The target is the phage XkdN-like protein.

Target sequence: MKKDNEPIQSETLLANETDILRGLLDAAANTEGERQLIEIARKGKVFFRFSIRPLAEAEYNACRDKATKYKKNRRLGGIKMPDDTDTARYRSYLIYEATVPEDQQKVWNNKAAWDQLNVISGVQLIDKVLLPGEKDAIIEQIDRLSGYDLDDDESSEAEEVIKN

Starting binder: EEEVEEVEGEGGEVVEVYLYEFEDGSAILTFIFPRGDSAVIVRSRLPAASARRRVRRFRRTSRRRYRLRIYRQ

Modelled complex:
């Protein structure tokens, strides 16, 4: 029952302020620590692989901003309002941002690939080499890592503390 | 030891799910998402209990046809 938390919670907060800070820091680190290996296979052969990490809400928003065109709204004093979001670019920004830094460098920022495929950024390389269905599957995994629909998997942070 | 489950879905190609559980309590969980001639393969190494929870969530939320194979040592 949750009612017994109210009086204990007040005294616990006063007596254990550093425990609250540690819990917040642990939660932040847990969000950033999990990785999954993604392999792209076609016609029975693995072409390349990269690892992804969870994204924070700010990172999703930044990816959306990069793919969104804005117009001023004259009725609201010239405040910029979203006008057009390039969904394909948004999806490629998400994949790039969720790729762990070492794999961003090796895979998406591979300069030999840029030269051969005539691109100038990792996001452009993603656009050239991933099929739309592959992007969908990768983004579904990014979303799962980032806390969407993970109630059963990582709701047990206290259990993980026991295991070290 | 091996368990196999196949589930009818709303169509599309069959998602393959492999769960390898080891005696030390760890697991390797693999999803293979087919996309025509290509596939996206997702691999994770995690505690077996966590892997089972992800499989259970996949079962609950997937509208895709899938085949699940579980191997225990």
């Amino acid at each position: 029952m949750k009612k017994d938390n109210e009086p204990i919670q007040s005294e616990t907060l006063l007596a254990n302020e550093t425990d609250i800070l540690r819990g917040l820091l642990d939660a932040a680190a847990n969000t950033e620590g999990e990785r999954q290996l993604i392999e792209i296979a076609r016609k029975g052969k693995v072409f390349f692989r990269f690892s992804i990490r969870p994204l924070a809400e700010a990172e999703y928003n930044a990816c959306r901003d990069k793919a969104t065109k804005y117009k001023k709204n004259r009725r609201l004093g010239g405040i910029k309002m979203p006008d057009d979001t390039d969904t394909a670019r948004y999806r490629s920004y998400l994949i790039y941002e969720a790729t762990v830094p070492e794999d961003q460098q090796k895979v998406w920022n591979n300069k030999a690939a840029w030269d051969q495929l005539n691109v100038i950024s990792g996001v452009q390389l993603i656009d050239k080499v991933l099929l739309p269905g592959e992007k969908d599957a990768i983004i579904e995994q990014i979303d799962r890592l980032s806390g969407y629909d993970l109630d059963d998997d990582e709701s047990s942070e206290a259990e993980e503390v026991i295991k070290n | 030891e091996e368990e196999v489950e196949e589930v009818e879905g709303e169509g599309g190609e069959v998602v393959e799910v492999y769960l390898y559980e080891f005696e030390d309590g760890s697991a390797i969980l693999t999803f293979i998402f087919p996309r025509g001639d290509s596939a996206v393969i997702v691999r994770s190494r995690l505690p077996a209990a966590s892997a089972r929870r992800r499989v259970r969530r996949f079962r609950r939320t997937s509208r895709r046809r899938y085949r699940l194979r579980i191997y225990r040592q």

Nothing here was measured: the structures and all effects on binding are a model's predictions.

## Variant 1: positions 37 and 40

Binder D37 makes a backbone hydrogen bond with target K43, while V40, on the binder's fourth strand, rests against target E134 and A137. What happens with D to Y at position 37 and V to K at position 40?

Result: The model finds binding much less likely and cannot place the binder reliably. Lysine may be too long and charged for valine's site, though either mutation could be responsible. The starting design remains the parent.

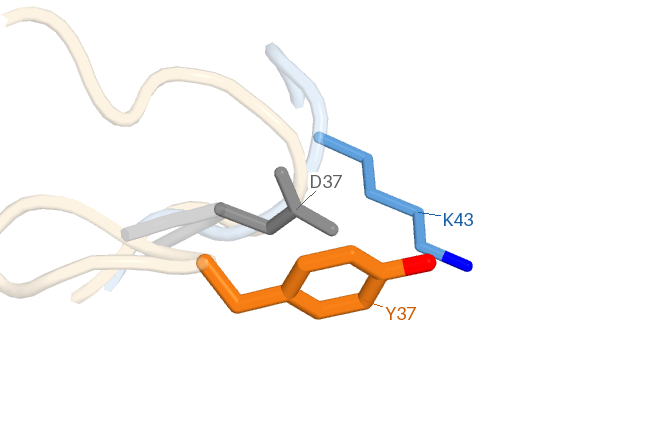
D to Y at position 37, overlaid on the parent's pose near target K43, with the old side chain gray, the new one orange and target residues blue. Here and below, any dashes link polar atoms that lie close in one sampled model; only those that persist from model to model count as bonds in the text.

## Variant 2: positions 33 and 40

On the third strand, binder F33 lies against target Q141. How does F to L at position 33 fare with V to R at position 40, beside target E134 and A137?

Result: Predicted binding becomes far less likely, with no dependable arrangement. A positive charge near E134 might look attractive, but the site may prefer a compact, nonpolar side chain. The parent stays.

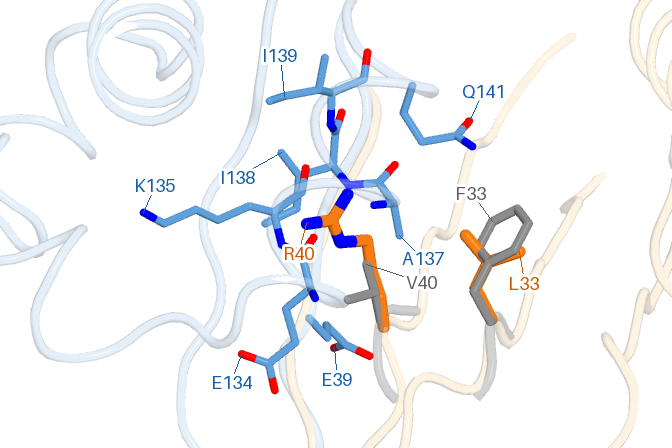
V to R at position 40 and F to L at position 33, overlaid on the parent's pose near target E134, A137 and Q141.

## Variant 3: positions 41 and 57

Binder I41 pairs its backbone with target E39, and R57, on the binder's helix, grazes target R144, D149 and L150. What do I to Y at position 41 and R to W at position 57 do?

Result: This variant is much less likely to bind, by the model, and is dropped. Without a trustworthy complex, neither bulky ring can be singled out.

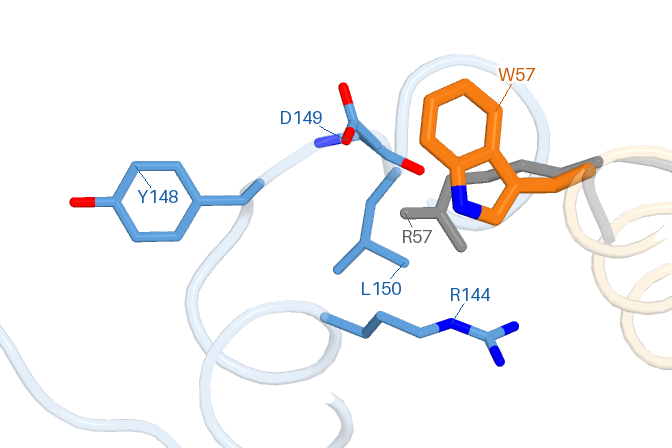
R to W at position 57, overlaid on the parent's pose near target R144, D149 and L150.

## Variant 4: positions 42 and 44

Along the fourth strand, binder V42 touches target Q36, I38 and Q141, and binder S44 hydrogen-bonds to Q36. What about V to Y at position 42 with S to T at position 44?

Result: The modelled chance of binding falls sharply, so the parent stands. Both side chains grow, but the placement is too uncertain to reveal a cause.

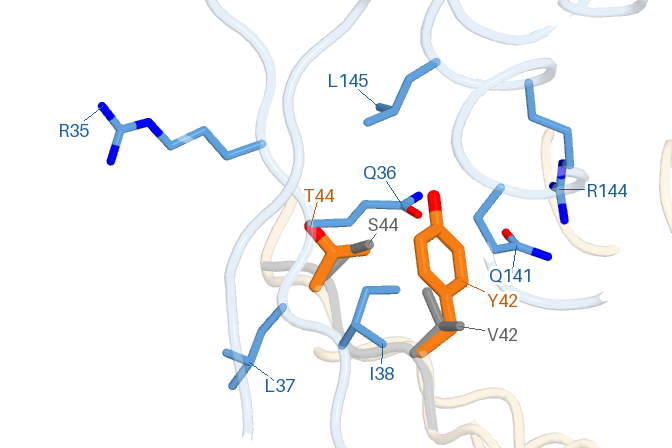
V to Y at position 42 and S to T at position 44, overlaid on the parent's pose near target Q36, I38 and Q141.

## Variant 5: positions 40 and 57

Binder V40 meets target E134 and A137, while R57 skims the target around D149. How do two smaller residues fare, V to S at position 40 and R to V at position 57?

Result: Binding is far less likely in the model, no clear pose emerges, and both are discarded. Three polar replacements for V40 now suggest that it needs nonpolar packing, although none was tested alone.

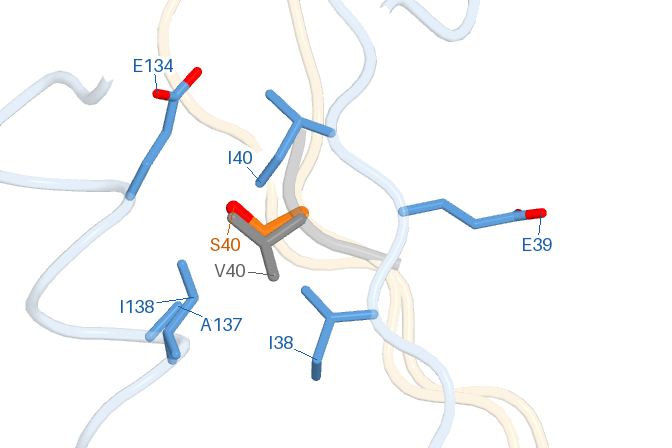
V to S at position 40, overlaid on the parent's pose near target I38, I40, A137 and I138.

## Variant 6: positions 45 and 62

Neither R45 on the binder's fourth strand nor S62 on its helix touches the target consistently. What follows from R to F at position 45 and S to Y at position 62?

Result: The design is more likely to bind, by the model, and becomes the parent. F45 finds no lasting partner, and Y62 only brushes target E140 and D149. However, the binder shifts, giving its R65 a salt bridge and its Y66 a hydrogen bond to E140, so the benefit may be indirect.

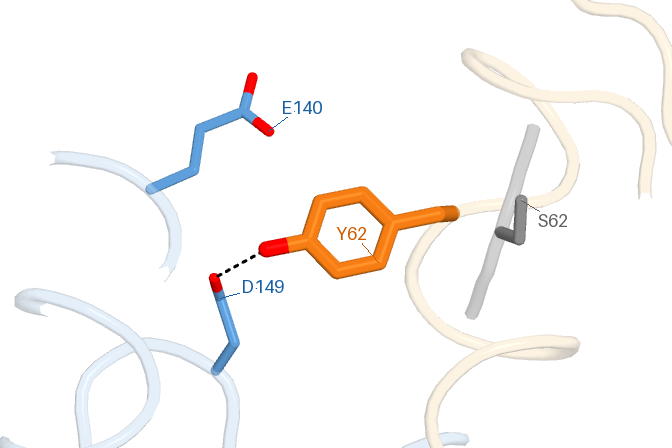
S to Y at position 62 near target E140 and D149, with the old binder overlaid on the new pose.

## Variant 7: positions 39 and 42

Binder A39 pairs its backbone with target A41, and V42 still contacts target Q36, I38 and Q141. What comes of A to S at position 39 with V to Y at position 42?

Result: The model rates binding much less likely, and the parent is kept. No reliable contacts are available to explain the loss.

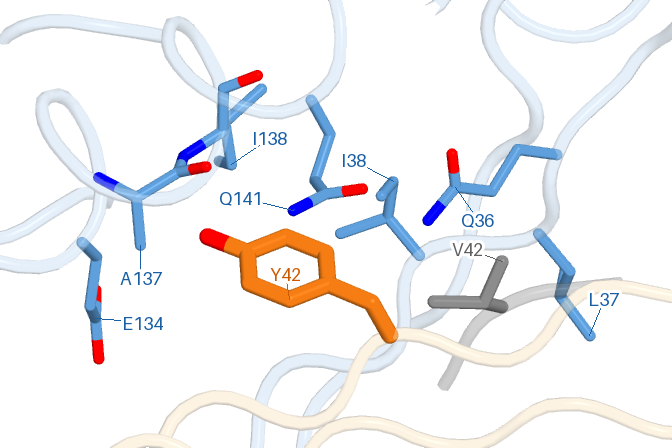
V to Y at position 42, with target Q36, I38 and Q141.

## Variant 8: positions 42 and 65

Binder R65 forms a salt bridge with target E140, while V42 sits against target Q36, I38 and Q141. What if V to Y at position 42 accompanies R to Y at position 65?

Result: With no convincing pose, this pair is predicted to be far less likely to bind and is set aside. Y42 is a recurring suspect, but it has always come with another mutation.

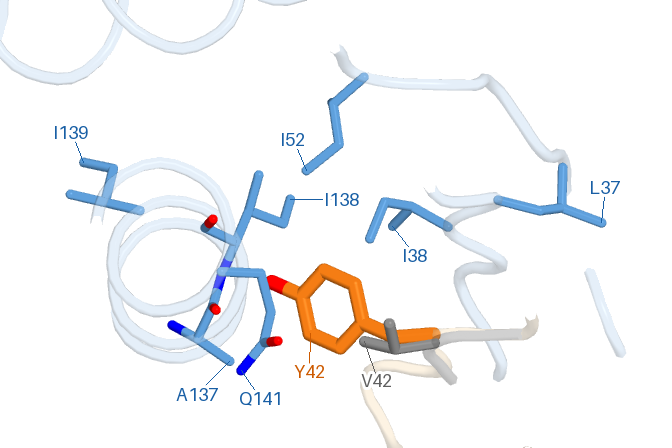
V to Y at position 42, overlaid on the parent's pose near target I38 and Q141.

## Variant 9: positions 58 and 65

On the binder's helix, F58 has no regular target partner, while R65 pairs with target E140. How do F to Y at position 58 and R to Y at position 65 fare?

Result: Binding becomes more likely, by the model, and both mutations carry forward. In a shifted pose, Y58 hydrogen-bonds to target Q141 and leans on R144. Its added hydroxyl plausibly helps, even as position 65 gives up its salt bridge and binder R35 loses contact with target A137.

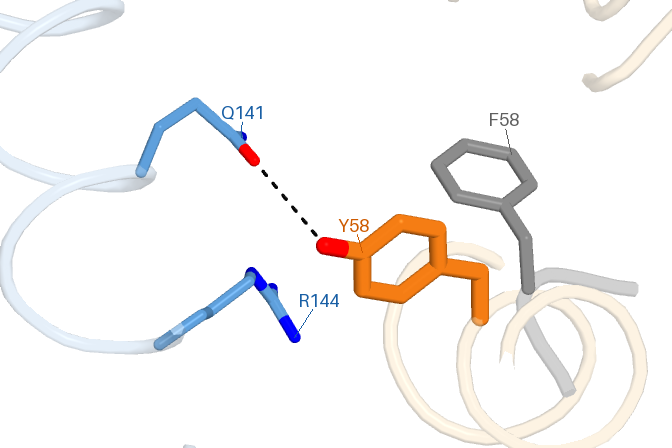
F to Y at position 58, with target Q141 and R144.

## Variant 10: positions 38 and 64

Binder S38, on the fourth strand, touches target R42 and hydrogen-bonds to E134; on the helix, R64 forms a salt bridge with target D151. What about S to F at position 38 and R to E at position 64?

Result: Predicted binding is much less likely, so neither is kept. F38 spreads over target R42, L131, G133 and E134 but loses the hydrogen bond, and E64 leaves D151, which it would tend to repel. The binder moves, separating its R35 from target G133 and its Y58 from target R144. The extra packing apparently cannot repay these losses.

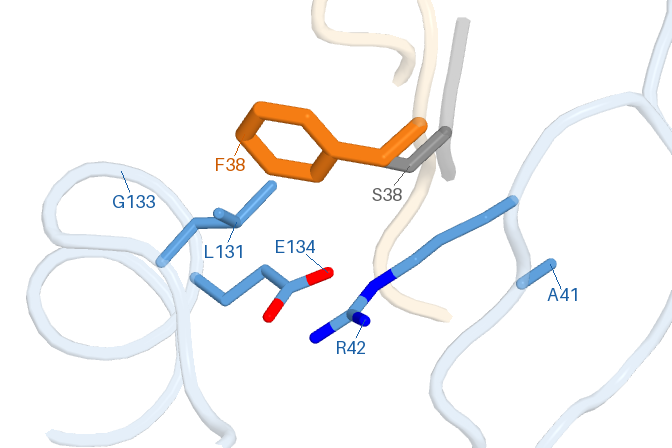
S to F at position 38 near target R42, L131 and E134, with the old binder overlaid on the new pose.

## Variant 11: positions 56 and 57

On the binder's helix, R56 just reaches target E160, and R57 now forms salt bridges with target D149 and E157. What do R to E at position 56 and R to S at position 57 change?

Result: The variant is about as likely to bind, by the model, and the parent stays. The salt bridges vanish and the pose shifts: binder Y58 gains a hydrogen bond to target R144, while Y62 loses one to target Q141. Those bridges seem dispensable.

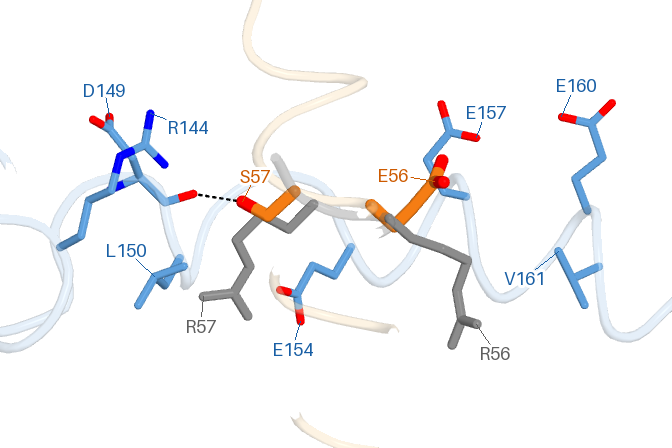
R to S at position 57 and R to E at position 56, with target D149, E157 and E160.

## Variant 12: positions 42 and 46

Binder V42 contacts target Q36, I38 and Q141, while L46, farther along the strand, has no stable partner. What happens with V to Y at position 42 and L to F at position 46?

Result: The model judges this design more likely to bind, making it the parent. Y42 keeps valine's contacts and adds a hydrogen bond to target Q36, while binder F46 and P47 meet target E34. As the pose adjusts, binder F45 pairs its backbone with target R35, although Y58 slips off target R144. Tyrosine evidently can fit at 42, perhaps helped by F46 or the inherited helix changes.

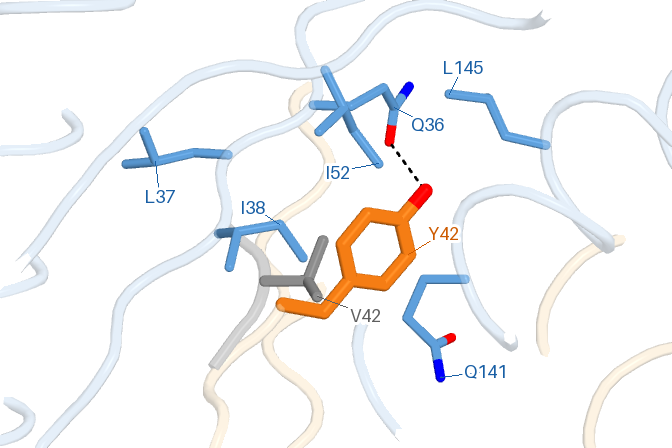
V to Y at position 42 near target Q36, I38 and Q141, with the old binder overlaid on the new pose.

## Variant 13: position 61

T61, on the binder's helix, rests on target L150. What does T to M at position 61 do alone?

Result: The predicted likelihood of binding is essentially unchanged, and threonine stays. The longer methionine reaches target R144 and Y148, and binder F45 gains packing against target R35. This may simply trade one set of contacts for a comparable one.

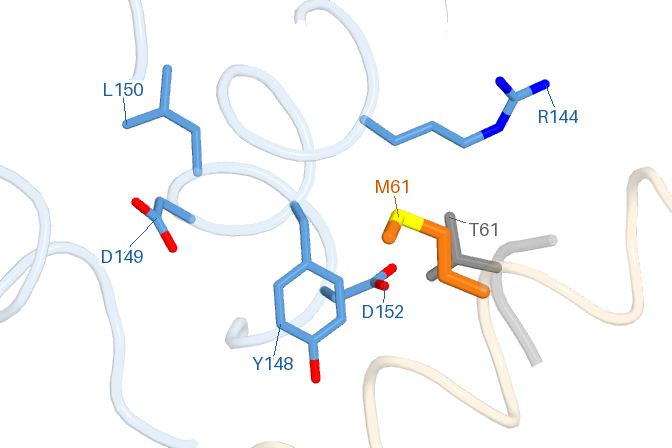
T to M at position 61, with target R144, Y148 and L150.

## Variant 14: positions 41 and 65

Binder I41 shares a backbone hydrogen bond with target E39, and Y65 now lies against target R144. How do I to P at position 41 and Y to F at position 65 fare?

Result: The model gives a far lower chance of binding and no settled pose, so the parent remains. Proline lacks a backbone amide hydrogen and probably disrupts strand pairing, though F65 may contribute.

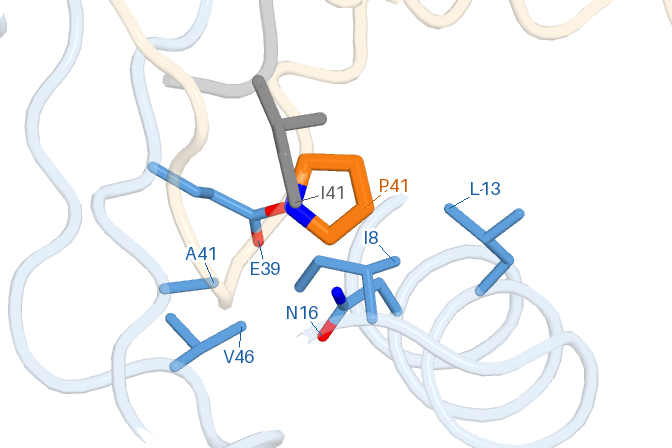
I to P at position 41, overlaid on the parent's pose near target L13 and E39.

## Variant 15: position 59

R59, on the binder's helix, makes no persistent target contact. What follows from R to L at position 59?

Result: This variant is more likely to bind, by the model, and takes over as parent. L59 has no steady partner either, but binder F45 gains packing against target R35 and L37, and Y58 hydrogen-bonds to target E34, while Y62 loses packing against target Q141. Leucine may help indirectly by settling the helix.

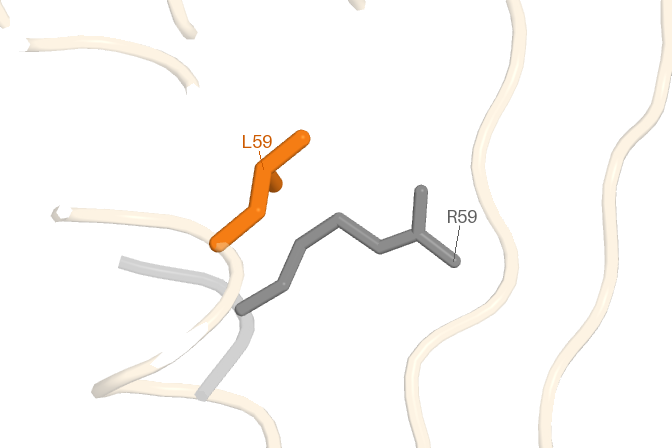
R to L at position 59, with no target residue near enough to draw.

## Variant 16: position 62

Y62, on the binder's helix, hydrogen-bonds to target Q141 and lies against R144. What happens on restoring the original residue, Y to S at position 62?

Result: Modelled binding becomes much less likely, with no reliable placement, and tyrosine is retained. This lone mutation shows that Y62 matters here, probably because serine is too short to replace either contact.

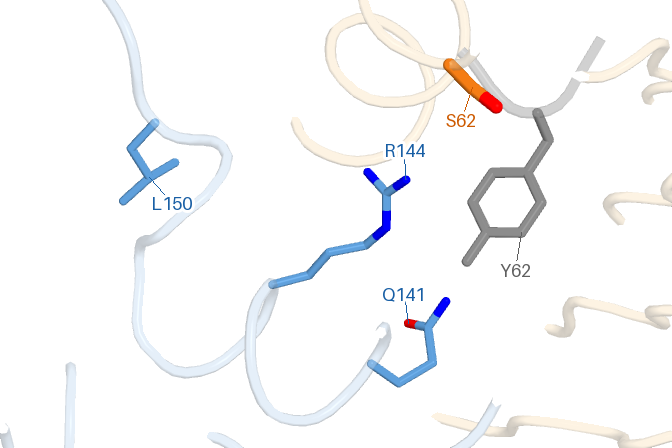
Y to S at position 62, with target Q141, R144 and L150.

## What the predictions favor

The best design is variant 15, predicted to be far more likely to bind than the start, with a confidently modelled interface. It carries Y42, F45, F46, Y58, L59, Y62 and Y65.

Final binder: EEEVEEVEGEGGEVVEVYLYEFEDGSAILTFIFPRGDSAVIYRSFFPAASARRRVRRYLRTYRRYYRLRIYRQ

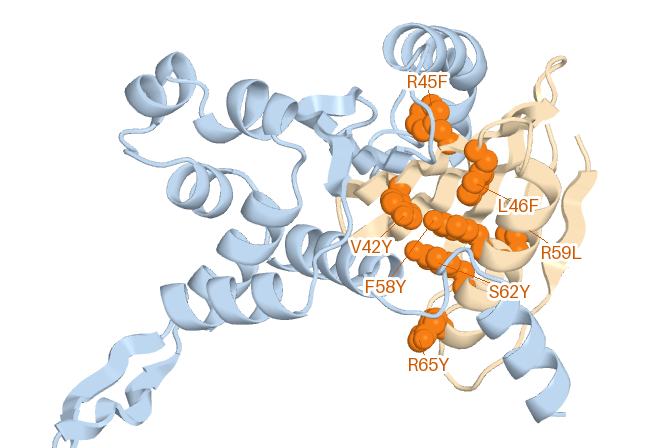
The final complex, with the target pale blue, the binder pale orange and side chains that differ from the start as orange spheres.

The predictions favor a binder strand whose backbone at positions 39, 41, 43 and 45 pairs with target A41, E39, L37 and R35. Along it, a small hydrogen-bonding residue at 38 suits target E134, and valine at 40 fits among target I38, I40, A137 and I138. Aromatic rings suit the far end: Y42 bonds to target Q36, F45 covers target L24, L25 and L37, and F46 meets target E34.

On the helix, the model favors tyrosines, which offer both packing and hydrogen bonds: Y58 toward target E34, Q36 and L150, and especially Y62 toward target Q141 and R144. Leucine is preferred to arginine at 59, while 56, 57 and 61 tolerate some change.

The predictions argue against shrinking Y62 to serine and, less directly because the mutations came in pairs, against polar residues at 40, proline at 41, and bulk at 38 combined with a negative charge at 64. Y42 is favored only in a design that also has F46 and Y58, so it is safest kept in their company.